# Tuning an antibody Fv against the twinfilin-1 ADF-H domain

An arginine projecting from a helix was the landmark of this site on the ADF-H domain of mouse twinfilin-1. Every structure described here was predicted, and every effect on binding is a computed judgment of the modelled interface, with nothing measured.

Target sequence: SHQTGIQASEDVKEIFARARNGKYRLLKISIENEQLVVGSCSPPSDSWEQDYDSFVLPLLEDKQPCYVLFRLDSQNAQGYEWIFIAWSPDHSHVRQKMLYAATRATLKKEFGGGHIKDEVFGTVKEDVSLHGYKKYLL

Starting Fv: VH: QVQLVQSGAEVKKPGSSVKVSCKASGYTSIFYEIHWVRQAPGQGLEWIGVILPNSLRAAYNQKFKGRATITADKSTSTAYMELSSLRSEDTAVYYCAREDILSSGGSNGFSVWGQGTLVTVSS VL: QIQLTQSPSSLSASVGDRVTITCSASSSIDYLYWYQQKPGKAPKAWIYKASNLFSGVPSRFSGSGSGTDYTLTISSLQPEDFATYYCQQDDEYPLTFGGGTKVEIK

The predicted pose of the binder on its target:
């Protein structure tokens, strides 16, 4: 895999820990000034399936990549299970698409790969919608 | 410095509703939580719920789900808590409190509290 | 939901005494906070993440503990420490508070 020198600050790692404990359904992660930053977070409202489309899809910008960490209701030995969403829309700047592709593994490591059940990549919203995620599972 | 200023005291009849406002002053980032906590006379603190103004999504203590509605208006930096079907046991001081999502130096928790709003429910 | 049990519910002590307040959680937590509240006033943030003092909190206050068992200690009680102290968990919703410990000066 291709890695950059980009890392999560201690404040961002704290938010990751709070999310893993169950405080948040969703974290939107971006790269700004060569650092991972939290762009948005949301508490759980209903079941993960009922929350998914209405929480995830509005956060996805047509010209800007991002990551979304979305919490399932199921748990494994390390705690809640998460979906890792890599959003890379076609109309993004090439350098941004390359940056997010290169940083994907670092974010997974910083959040904790043992908590991630599935990874989904998308260039259009249907790819990463609930329907798209369930299609990926097949 | 961030301050939270709440609306004034209210006297309500059973069965009615109350809406308390909580305005943040002193500009801050959008990455914070506004919590609502109440304290009945002579009693402890009870968490009602939270709103994240960034996402405008709320979570509630199940005890108040169906009666409490927490909202926010980003343009005015104001959060609201509405409690319906009031009963005498809802008589309490209602506080809003701010918790930063991104904090430097580890200063988390309910670091800023509003002054409190007394809601009295009597017939 | 995570329940917090504070002990004692009230105490009386003399100026200069060492005072210890406990807070027990029904399951293991990572984020335990303490608040001080004086009559007629909003609570004030006092200790964050079990052991760290908020700015302006006197050094005679300390916090310790992890997992399910936490303490707040005042090494030499002062008259201005008359207040009720609440613990609070911030791990998961619903957020919960302990029942409070009222500290009175003899």
């Amino acid at each position: 895999s291709h890695q950059t020198g980009i890392q999560a600050s201690e404040d961002v790692k704290e938010i990751f820990a709070r999310a893993r404990n169950g405080k948040y359904r969703l974290l939107k992660i971006s790269i700004e000034n060569e650092q991972l930053v939290v762009g948005s977070c949301s508490p759980p409202s209903d079941s993960w399936e009922q929350d998914y489309d209405s929480f995830v899809l509005p956060l996805l910008e047509d010209k800007q990549p991002c990551y979304v960490l979305f919490r399932l209701d199921s748990q494994n030995a390390q705690g809640y299970e998460w979906i890792f969403i890599a959003w890379s829309p076609d109309h993004s700047h090439v350098r941004q698409k390359m940056l997010y592709a290169a940083t994907r593994a670092t974010l997974k490591k910083e959040f904790g790969g043992g908590h991630i059940k599935d990874e989904v990549f998308g260039t259009v919203k249907e790819d990463v919608s609930l329907h798209g995620y369930k299609k990926y599972l097949l | 410095q961030v301050q939270l200023v709440q609306s004034g005291a209210e006297v309500k009849k059973p069965g009615s509703s109350v809406k308390v406002s909580c305005k943040a002053s002193g500009y801050t980032s959008i990455f914070y939580e506004i919590h609502w906590v109440r304290q009945a006379p002579g009693q402890g603190l009870e968490w009602i719920g939270v709103i994240l103004p960034n996402s405008l999504r709320a979570a509630y203590n199940q005890k108040f789900k169906g009666r409490a509605t927490i909202t926010a208006d980003k343009s005015t930096s104001t959060a609201y808590m509405e409690l319906s079907s009031l009963r005498s046991e809802d008589t309490a001081v209602y506080y809003c409190a701010r918790e930063d999502i991104l904090s430097s130096g580890g200063s988390n928790g309910f670091s800023v509290w509003g002054q409190g709003t007394l809601v009295t429910v009597s017939s | 939901q995570i329940q917090l049990t504070q002990s004692p519910s009230s105490l009386s002590a003399s100026v200069g005494d060492r005072v210890t307040i406990t807070c027990s959680a029904s399951s293991s937590i990572d984020y335990l906070y303490w608040y001080q509240q004086k009559p007629g006033k909003a609570p004030k943030a006092w200790i964050y993440k079990a052991s760290n003092l908020f700015s302006g909190v006197p050094s005679r206050f300390s916090g310790s503990g992890s997992g399910t068992d936490y303490t707040l200690t005042i090494s030499s009680l002062q008259p201005e420490d008359f207040a009720t102290y609440y613990c609070q968990q911030d791990d998961e919703y619903p957020l919960t508070f302990g029942g409070g410990t009222k500290v009175e000066i003899k």

Numbering is sequential along each chain, without an antibody scheme, and antibody residues are marked heavy or light.

That arginine, target Arg18, and nearby Lys23 initially formed salt bridges with heavy Glu99 and light Asp90. The light chain also met target Glu14 and Asn21, while the heavy chain covered the target strand from Val38 to Ser42 and the adjoining Pro43. Each trial was compared with the parent sequence, meaning the best design up to that point.

## The Asn21 turn and the strand leading to Pro43

Trial 1 combined heavy S104P with light E92R, and the calculation was indifferent. Light Glu92 had only grazed target Asn21, whereas arginine hydrogen-bonded to its backbone and lay against Asn21 and Gly22. Heavy Pro104 made no lasting contact, and heavy Asn54 lost its hydrogen bond to target Ser40, so gains and losses may have cancelled.

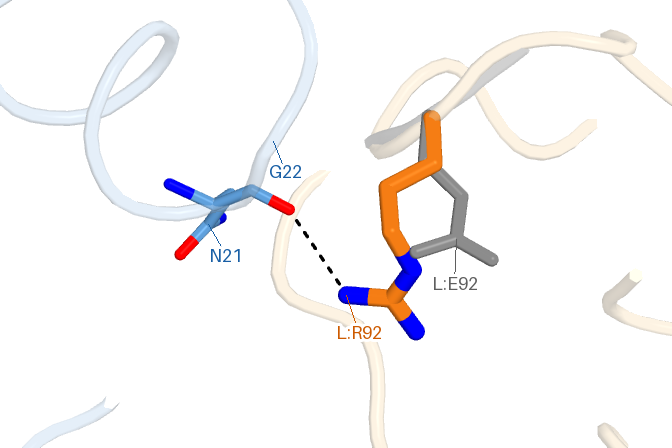
Light E92R beside target Asn21 and Gly22, with the old side chain gray, the new one orange and target residues blue. The close-ups each come from a single predicted structure, whose polar contacts are dashed; only those that persist from model to model count as bonds in the text.

Trial 2, heavy R57L with light D90Q, was strongly disfavored. Heavy Leu57 still touched target Phe55 but lost arginine's contact with Pro43 and its hydrogen bond to the Ser54 backbone. Light Gln90 traded salt bridges to target Arg18 and Lys23 for a hydrogen bond to Arg18. Either substitution could have been responsible.

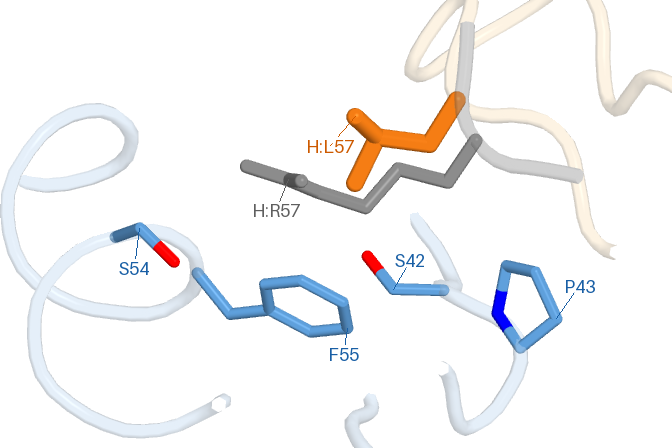
Heavy R57L with target Ser42, Pro43, Ser54 and Phe55.

In trial 3, heavy F31Q/A59F/G105Y with light D91N was heavily disfavored by the calculation. In the parent sequence, heavy Phe31 rested on target Val38, heavy Ala59 on target Pro43, and light Asp91 hydrogen-bonded to target Asn21. The variant could not be placed reliably, leaving no new contacts to interpret.

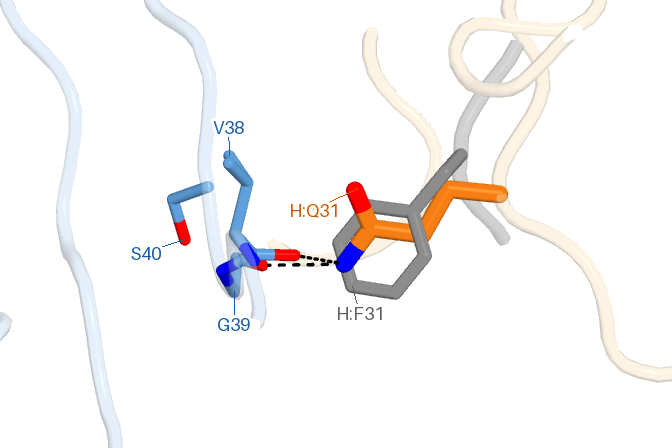
Heavy F31Q with target Val38, Gly39 and Ser40.

Trial 4 introduced heavy F31L/P53M/N108D and light D91I, which the calculation strongly disfavored. Heavy Leu31 still lay on the strand, but light Ile91 lost the hydrogen bond to target Asn21. Heavy Asp108 gained a salt bridge to target Arg18 while heavy Glu99 and light Asp90 lost theirs, suggesting that the added acid competed for an already occupied partner.

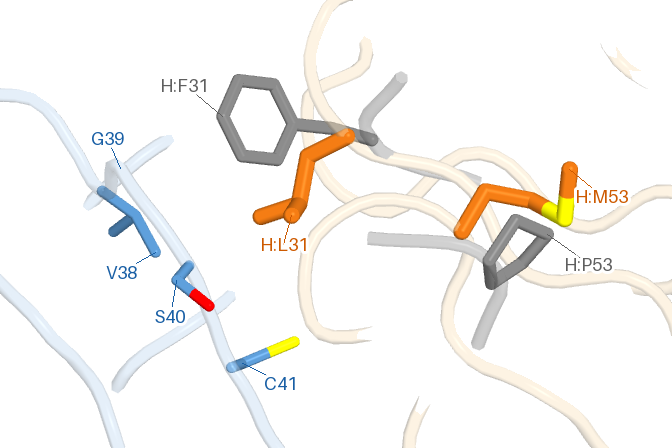
Heavy F31L/P53M with the target strand from Val38 to Cys41.

Light L32F/E92R, in trial 5, was favored and became the parent sequence. Light Arg92 again reached the backbone of target Asn21 and lay against Gly22, as suits a long hydrogen-bond donor facing an exposed turn. Light residue 32 had no stable target contact before or after. Given trial 1, the phenylalanine may have helped indirectly, though neither substitution was tested alone.

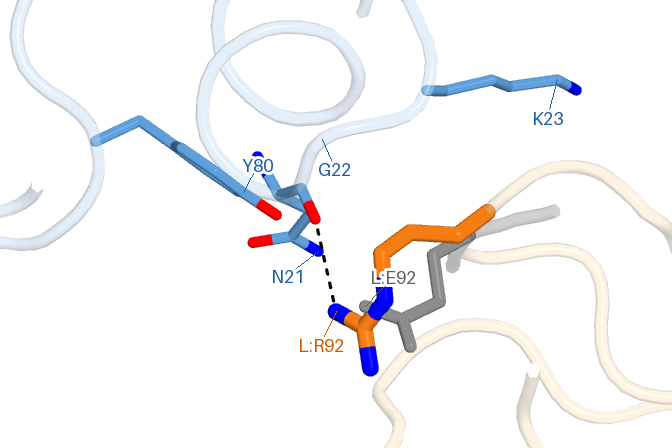
Light E92R with target Asn21, Gly22, Lys23 and Tyr80.

Trial 6 paired heavy I30T/S104P/N108Q with light R92E and left the prediction essentially unchanged. Light Glu92 kept contact with target Gly22 but lost the Asn21 bond, and heavy Pro104 lost serine's backbone hydrogen bond to target Asp11. New packing elsewhere, including heavy Leu102 against target Val12, may have compensated.

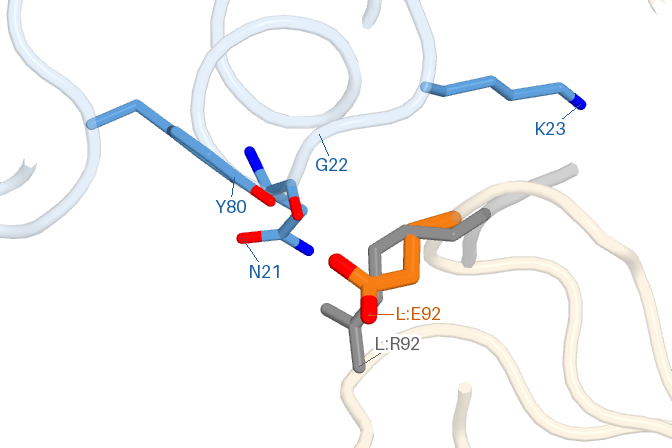
Light R92E with target Asn21, Gly22, Lys23 and Tyr80.

## The heavy loops across helix and strand

For trial 7, heavy S104P with light F54A, the calculation showed no preference. The bond from heavy residue 104 to target Asp11 disappeared, as did the salt bridge from light Lys49 to target Glu14, so neither looked essential. Light residue 54 made no persistent target contact in either form.

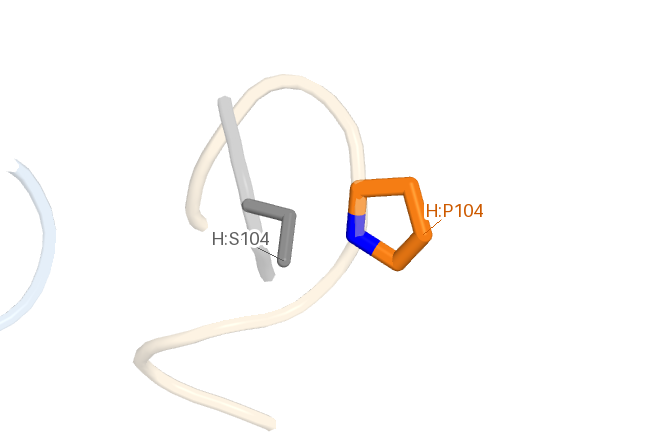
Heavy S104P, with the parent antibody superimposed on the new pose and no target residue near enough to draw.

Trial 8, heavy F31H/N54Y with light Y33Q/D91L, was sharply disfavored. Heavy Phe31 had covered target Val38 and Gly39, while the other replaced residues had made only glancing contacts. Tyrosine at heavy 54 might have crowded the strand, but no trustworthy complex emerged to show it.

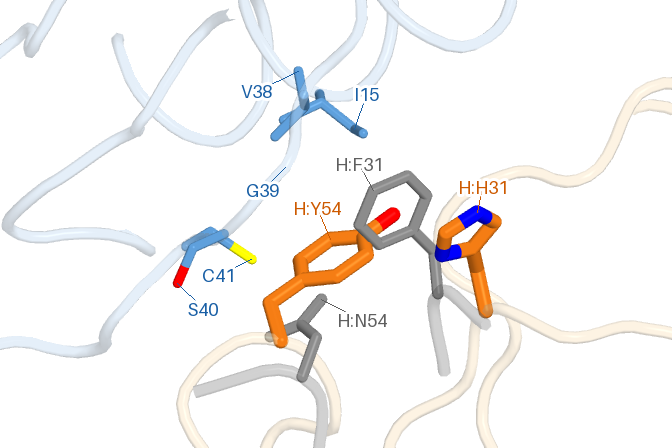
Heavy F31H/N54Y with target Ile15 and Val38 through Cys41.

Heavy F31L/R57Q/A59W/S104H was disfavored in trial 9. Heavy Leu31 lost the strand, and heavy Gln57 gave up arginine's contacts with target Pro43, Ser54 and Phe55. The bulky heavy Trp59 reached target Ser42 as well as Pro43, but the antibody shifted, and heavy Glu33 and Leu52 lost their interactions with target Tyr24. That rearrangement plausibly outweighed the added packing.

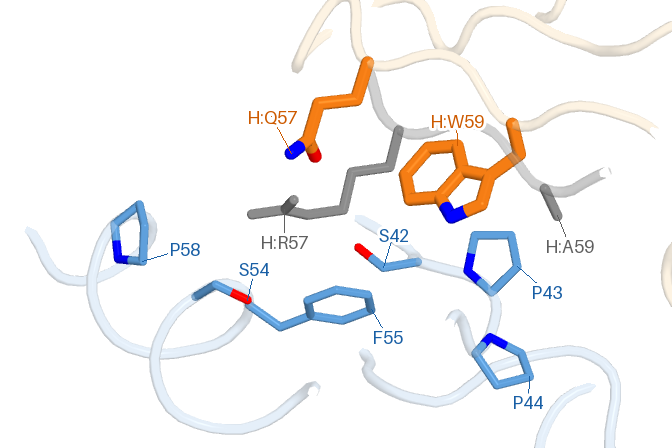
Heavy R57Q/A59W with target residues including Ser42, Pro43, Ser54 and Phe55.

Trial 10 joined heavy N54R to light D90Y and was disfavored by a wide margin. Heavy Asn54 had skimmed the strand, and light Asp90 had paired with target Arg18 and Lys23. Both replacements were much larger and may not have fitted, although the resulting pose was too uncertain to tell.

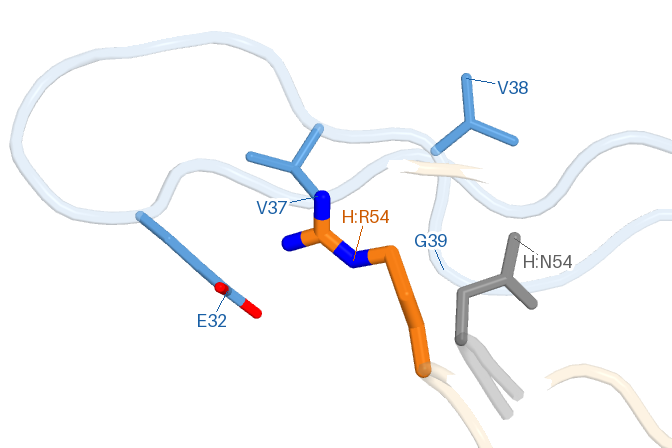
Heavy N54R with target Glu32 and Val37 through Gly39, with the parent antibody superimposed on the new pose.

In trial 11, heavy F31I/N54S with light D90E/Y93W was strongly disfavored. Heavy Ile31 kept the strand packing, and heavy Ser54 hydrogen-bonded to target Ser40 and Cys41. Light Glu90 bridged to target Arg18 but no longer Lys23, while light Trp93 gained a bond to the target Lys23 backbone and lost Pro43. These modest changes did not readily explain so large a penalty.

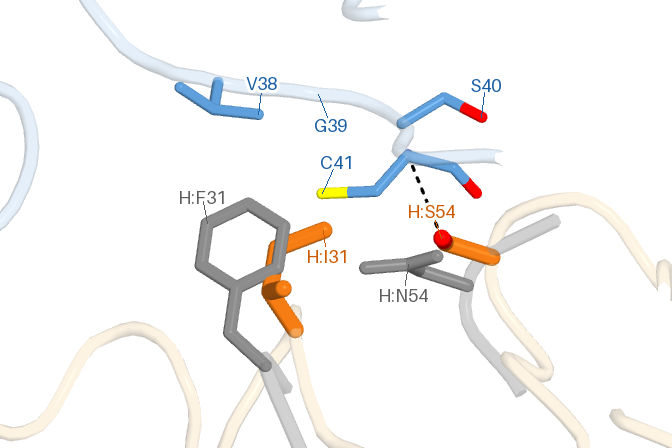
Heavy F31I/N54S with target Val38 through Cys41.

Trial 12 made heavy L52Y/S55Y/L102W/N108I, and the calculation disfavored it. Heavy Tyr52 preserved leucine's packing and added target Pro43. However, heavy Tyr55 lost serine's hydrogen bond to the target Cys41 backbone, and heavy Trp102 lost leucine's fit against target Asp11 and Ile15. The smaller side chains may have matched those surfaces better.

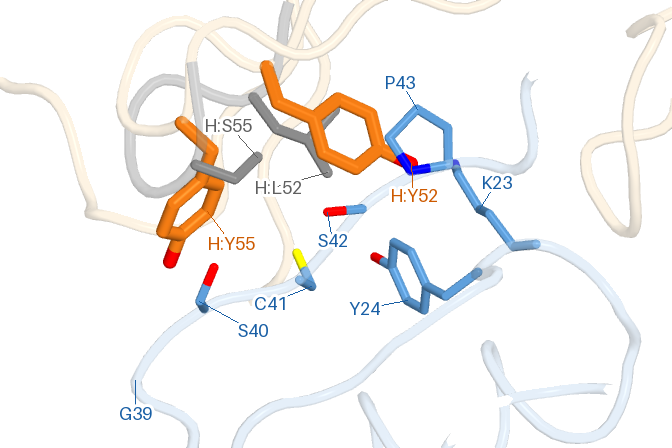
Heavy L52Y/S55Y with target Lys23, Tyr24 and Gly39 through Pro43.

## The helix face around Arg18

Heavy E99Q with light Y31W, in trial 13, was neither favored nor disfavored. Neutralizing heavy Glu99 removed its salt bridges to target Arg18 and Lys23. Light Trp31 kept tyrosine's contacts with target Glu14 and Arg18 and extended over Ala17 and Asn21. Either the broader ring compensated, or those salt bridges contributed little.

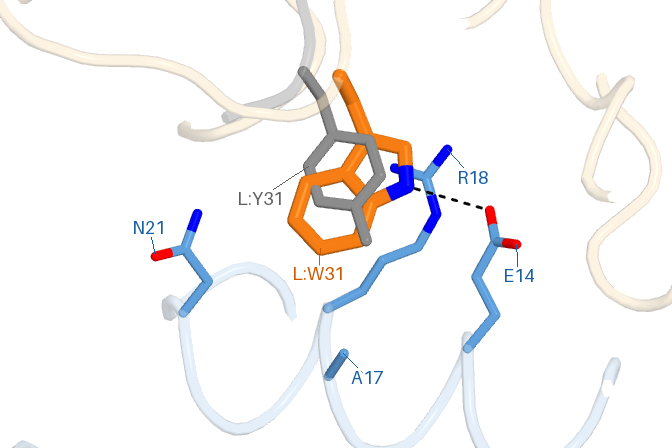
Light Y31W with target Glu14, Ala17, Arg18 and Asn21.

Trial 14, heavy D100P/S104P, was favored by the calculation, and both prolines entered the parent sequence. Heavy Pro104 rested against target Asp11 in place of serine's backbone bond, and heavy Asn108 gained a hydrogen bond to target Arg18 as heavy Glu99 lost its bridge there. Heavy residue 100 had no stable target contact either way. Since earlier combinations containing S104P were neutral, Pro100 or the pair may have helped by constraining the loop.

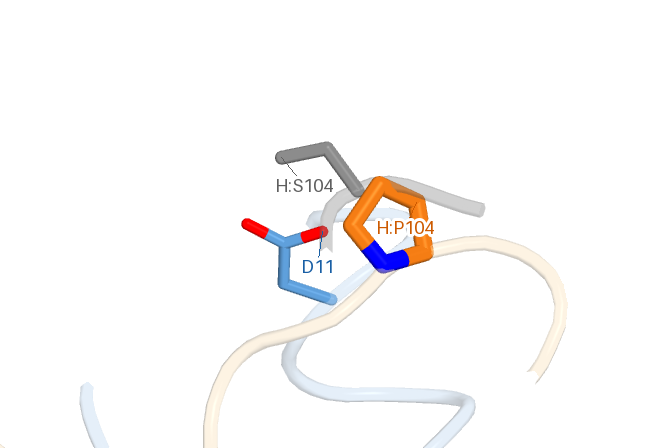
Heavy S104P beside target Asp11.

Trial 15 combined heavy G105H with light D30L/Y33E/D90S and came out about level. Light Leu30 replaced a hydrogen bond to target Asn21 with packing, and light Glu33 lost tyrosine's bond to target Arg18. Light Ser90 gave up the salt bridges but still hydrogen-bonded to that arginine. In this setting, a small polar side chain apparently sufficed without a charge.

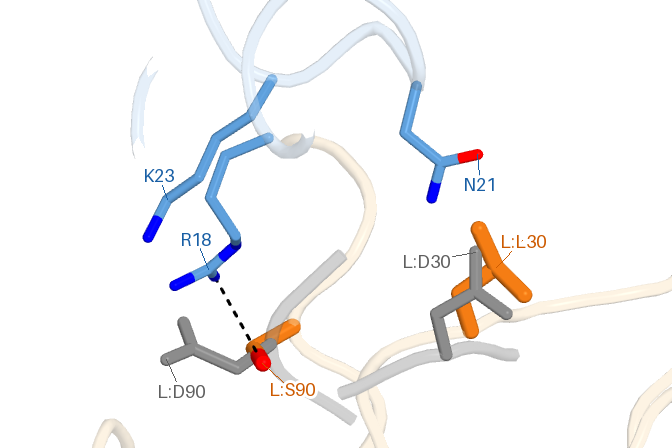
Light D30L/D90S with target Arg18, Asn21 and Lys23.

Heavy G105K with light F54A made no appreciable difference in trial 16. Like the glycine before it, heavy Lys105 only brushed target Glu14, forming no salt bridge despite the opposite charges. Light Ala54 made no lasting contact, and heavy Asn54 exchanged some strand contacts for others.

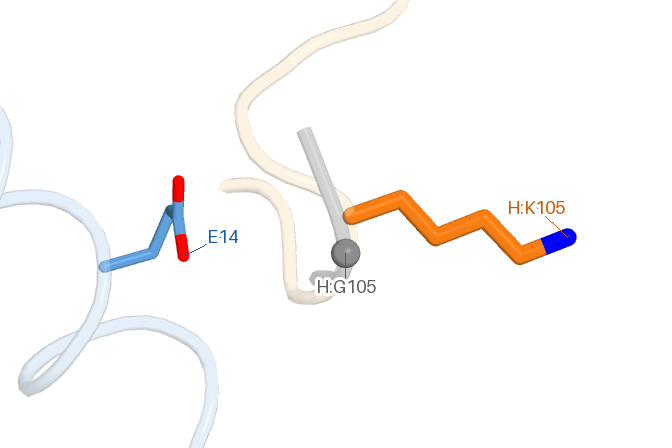
Heavy G105K beside target Glu14.

## The strand edge and the rim

Trial 17, heavy F31V/S55K with light Y31N/D91E, was heavily disfavored. It removed the heavy Phe31 ring from the strand, the light Tyr31 ring from target Glu14 and Arg18, and the heavy Ser55 hydroxyl from the target Cys41 backbone. No dependable pose was found, perhaps because both sides of the interface were disturbed together.

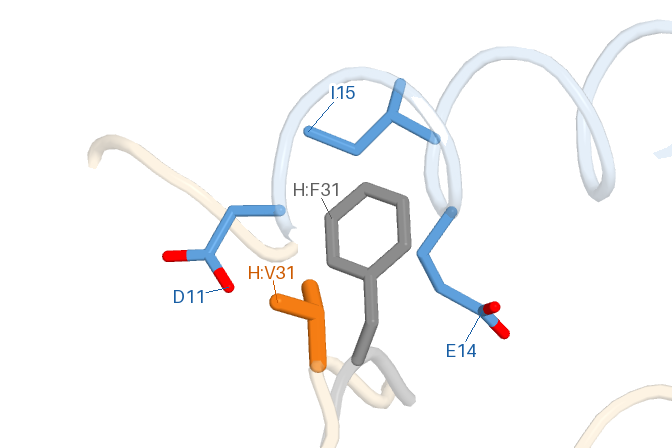
Heavy F31V with target Asp11, Glu14 and Ile15, with the parent antibody superimposed on the new pose.

In trial 18, heavy P53M/G105K/N108Q with light F54A was favored, and all four substitutions were carried forward. None of the new residues held a target contact, and heavy residue 108 and light Tyr33 lost hydrogen bonds to target Arg18. Heavy Asn54 moved its bonding from target Gly39 to Ser40 and Cys41, but that had also happened in trial 16. Comparison with that trial pointed to heavy P53M, N108Q or both, for reasons the contacts did not reveal.

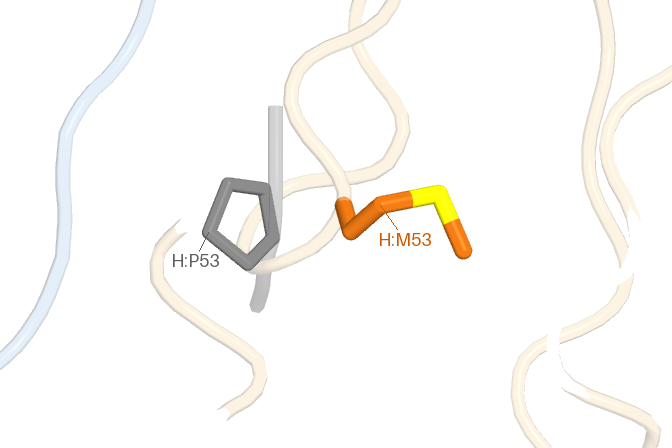
Heavy P53M, with no target residue near enough to draw.

Trial 19 paired heavy L56G with light R92E, which the calculation disfavored. Light Glu92 stayed against target Gly22 but exchanged the Asn21 backbone bond for a bond to Tyr80. Heavy residue 56 had no stable target contact in either form. Because the same reversal was tolerated in trial 6, added loop flexibility from glycine may have contributed.

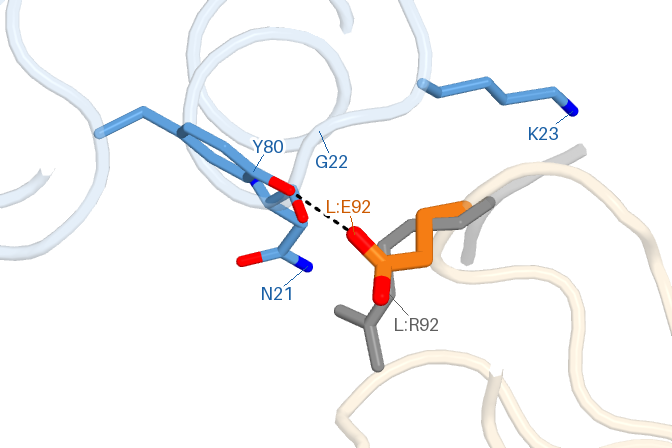
Light R92E with target Asn21, Gly22, Lys23 and Tyr80.

## The whole interface

The best design came from trial 18 and was strongly favored over the start by the calculation. It carried heavy P53M/D100P/S104P/G105K/N108Q and light L32F/F54A/E92R.

Final Fv: VH: QVQLVQSGAEVKKPGSSVKVSCKASGYTSIFYEIHWVRQAPGQGLEWIGVILMNSLRAAYNQKFKGRATITADKSTSTAYMELSSLRSEDTAVYYCAREPILSPKGSQGFSVWGQGTLVTVSS VL: QIQLTQSPSSLSASVGDRVTITCSASSSIDYFYWYQQKPGKAPKAWIYKASNLASGVPSRFSGSGSGTDYTLTISSLQPEDFATYYCQQDDRYPLTFGGGTKVEIK

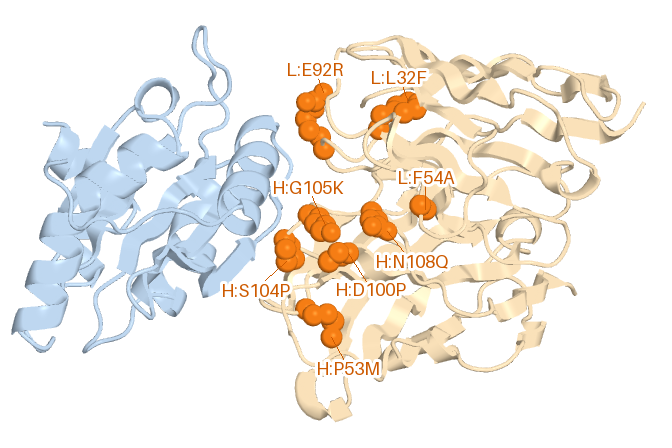
The final complex, with the target pale blue, the antibody pale orange and side chains that differ from the start as orange spheres.

Along the strand, the predictions favored keeping an aromatic heavy Phe31 on target Val38, and compact hydrogen-bonding heavy Asn54 and Ser55 beside target Ser40 and Cys41. Around target Pro43, they favored aliphatic heavy Leu52, small heavy Ala59, and heavy Arg57 reaching to target Ser54 and Phe55. Every combination that replaced one of these was disfavored, although none isolated a single position.

Around target Arg18 and Lys23, the favored designs offered the acids heavy Glu33, heavy Glu99 and light Asp90, with light Tyr93 against the lysine. Neutral heavy Gln99 and light Ser90 were tolerated in separate combinations. The helix was covered by hydrophobic heavy Ile101 and Leu102 and an aromatic at light 31, while light Asp30 and Arg92 hydrogen-bonded to target Asn21.

The predictions argued against combinations that enlarged light 90, put bulky residues at heavy 54, 55 or 59, or replaced heavy Phe31 and light Asp91 together. They favored preserving the contacting core while varying nearby loop positions that made little direct contact with the target.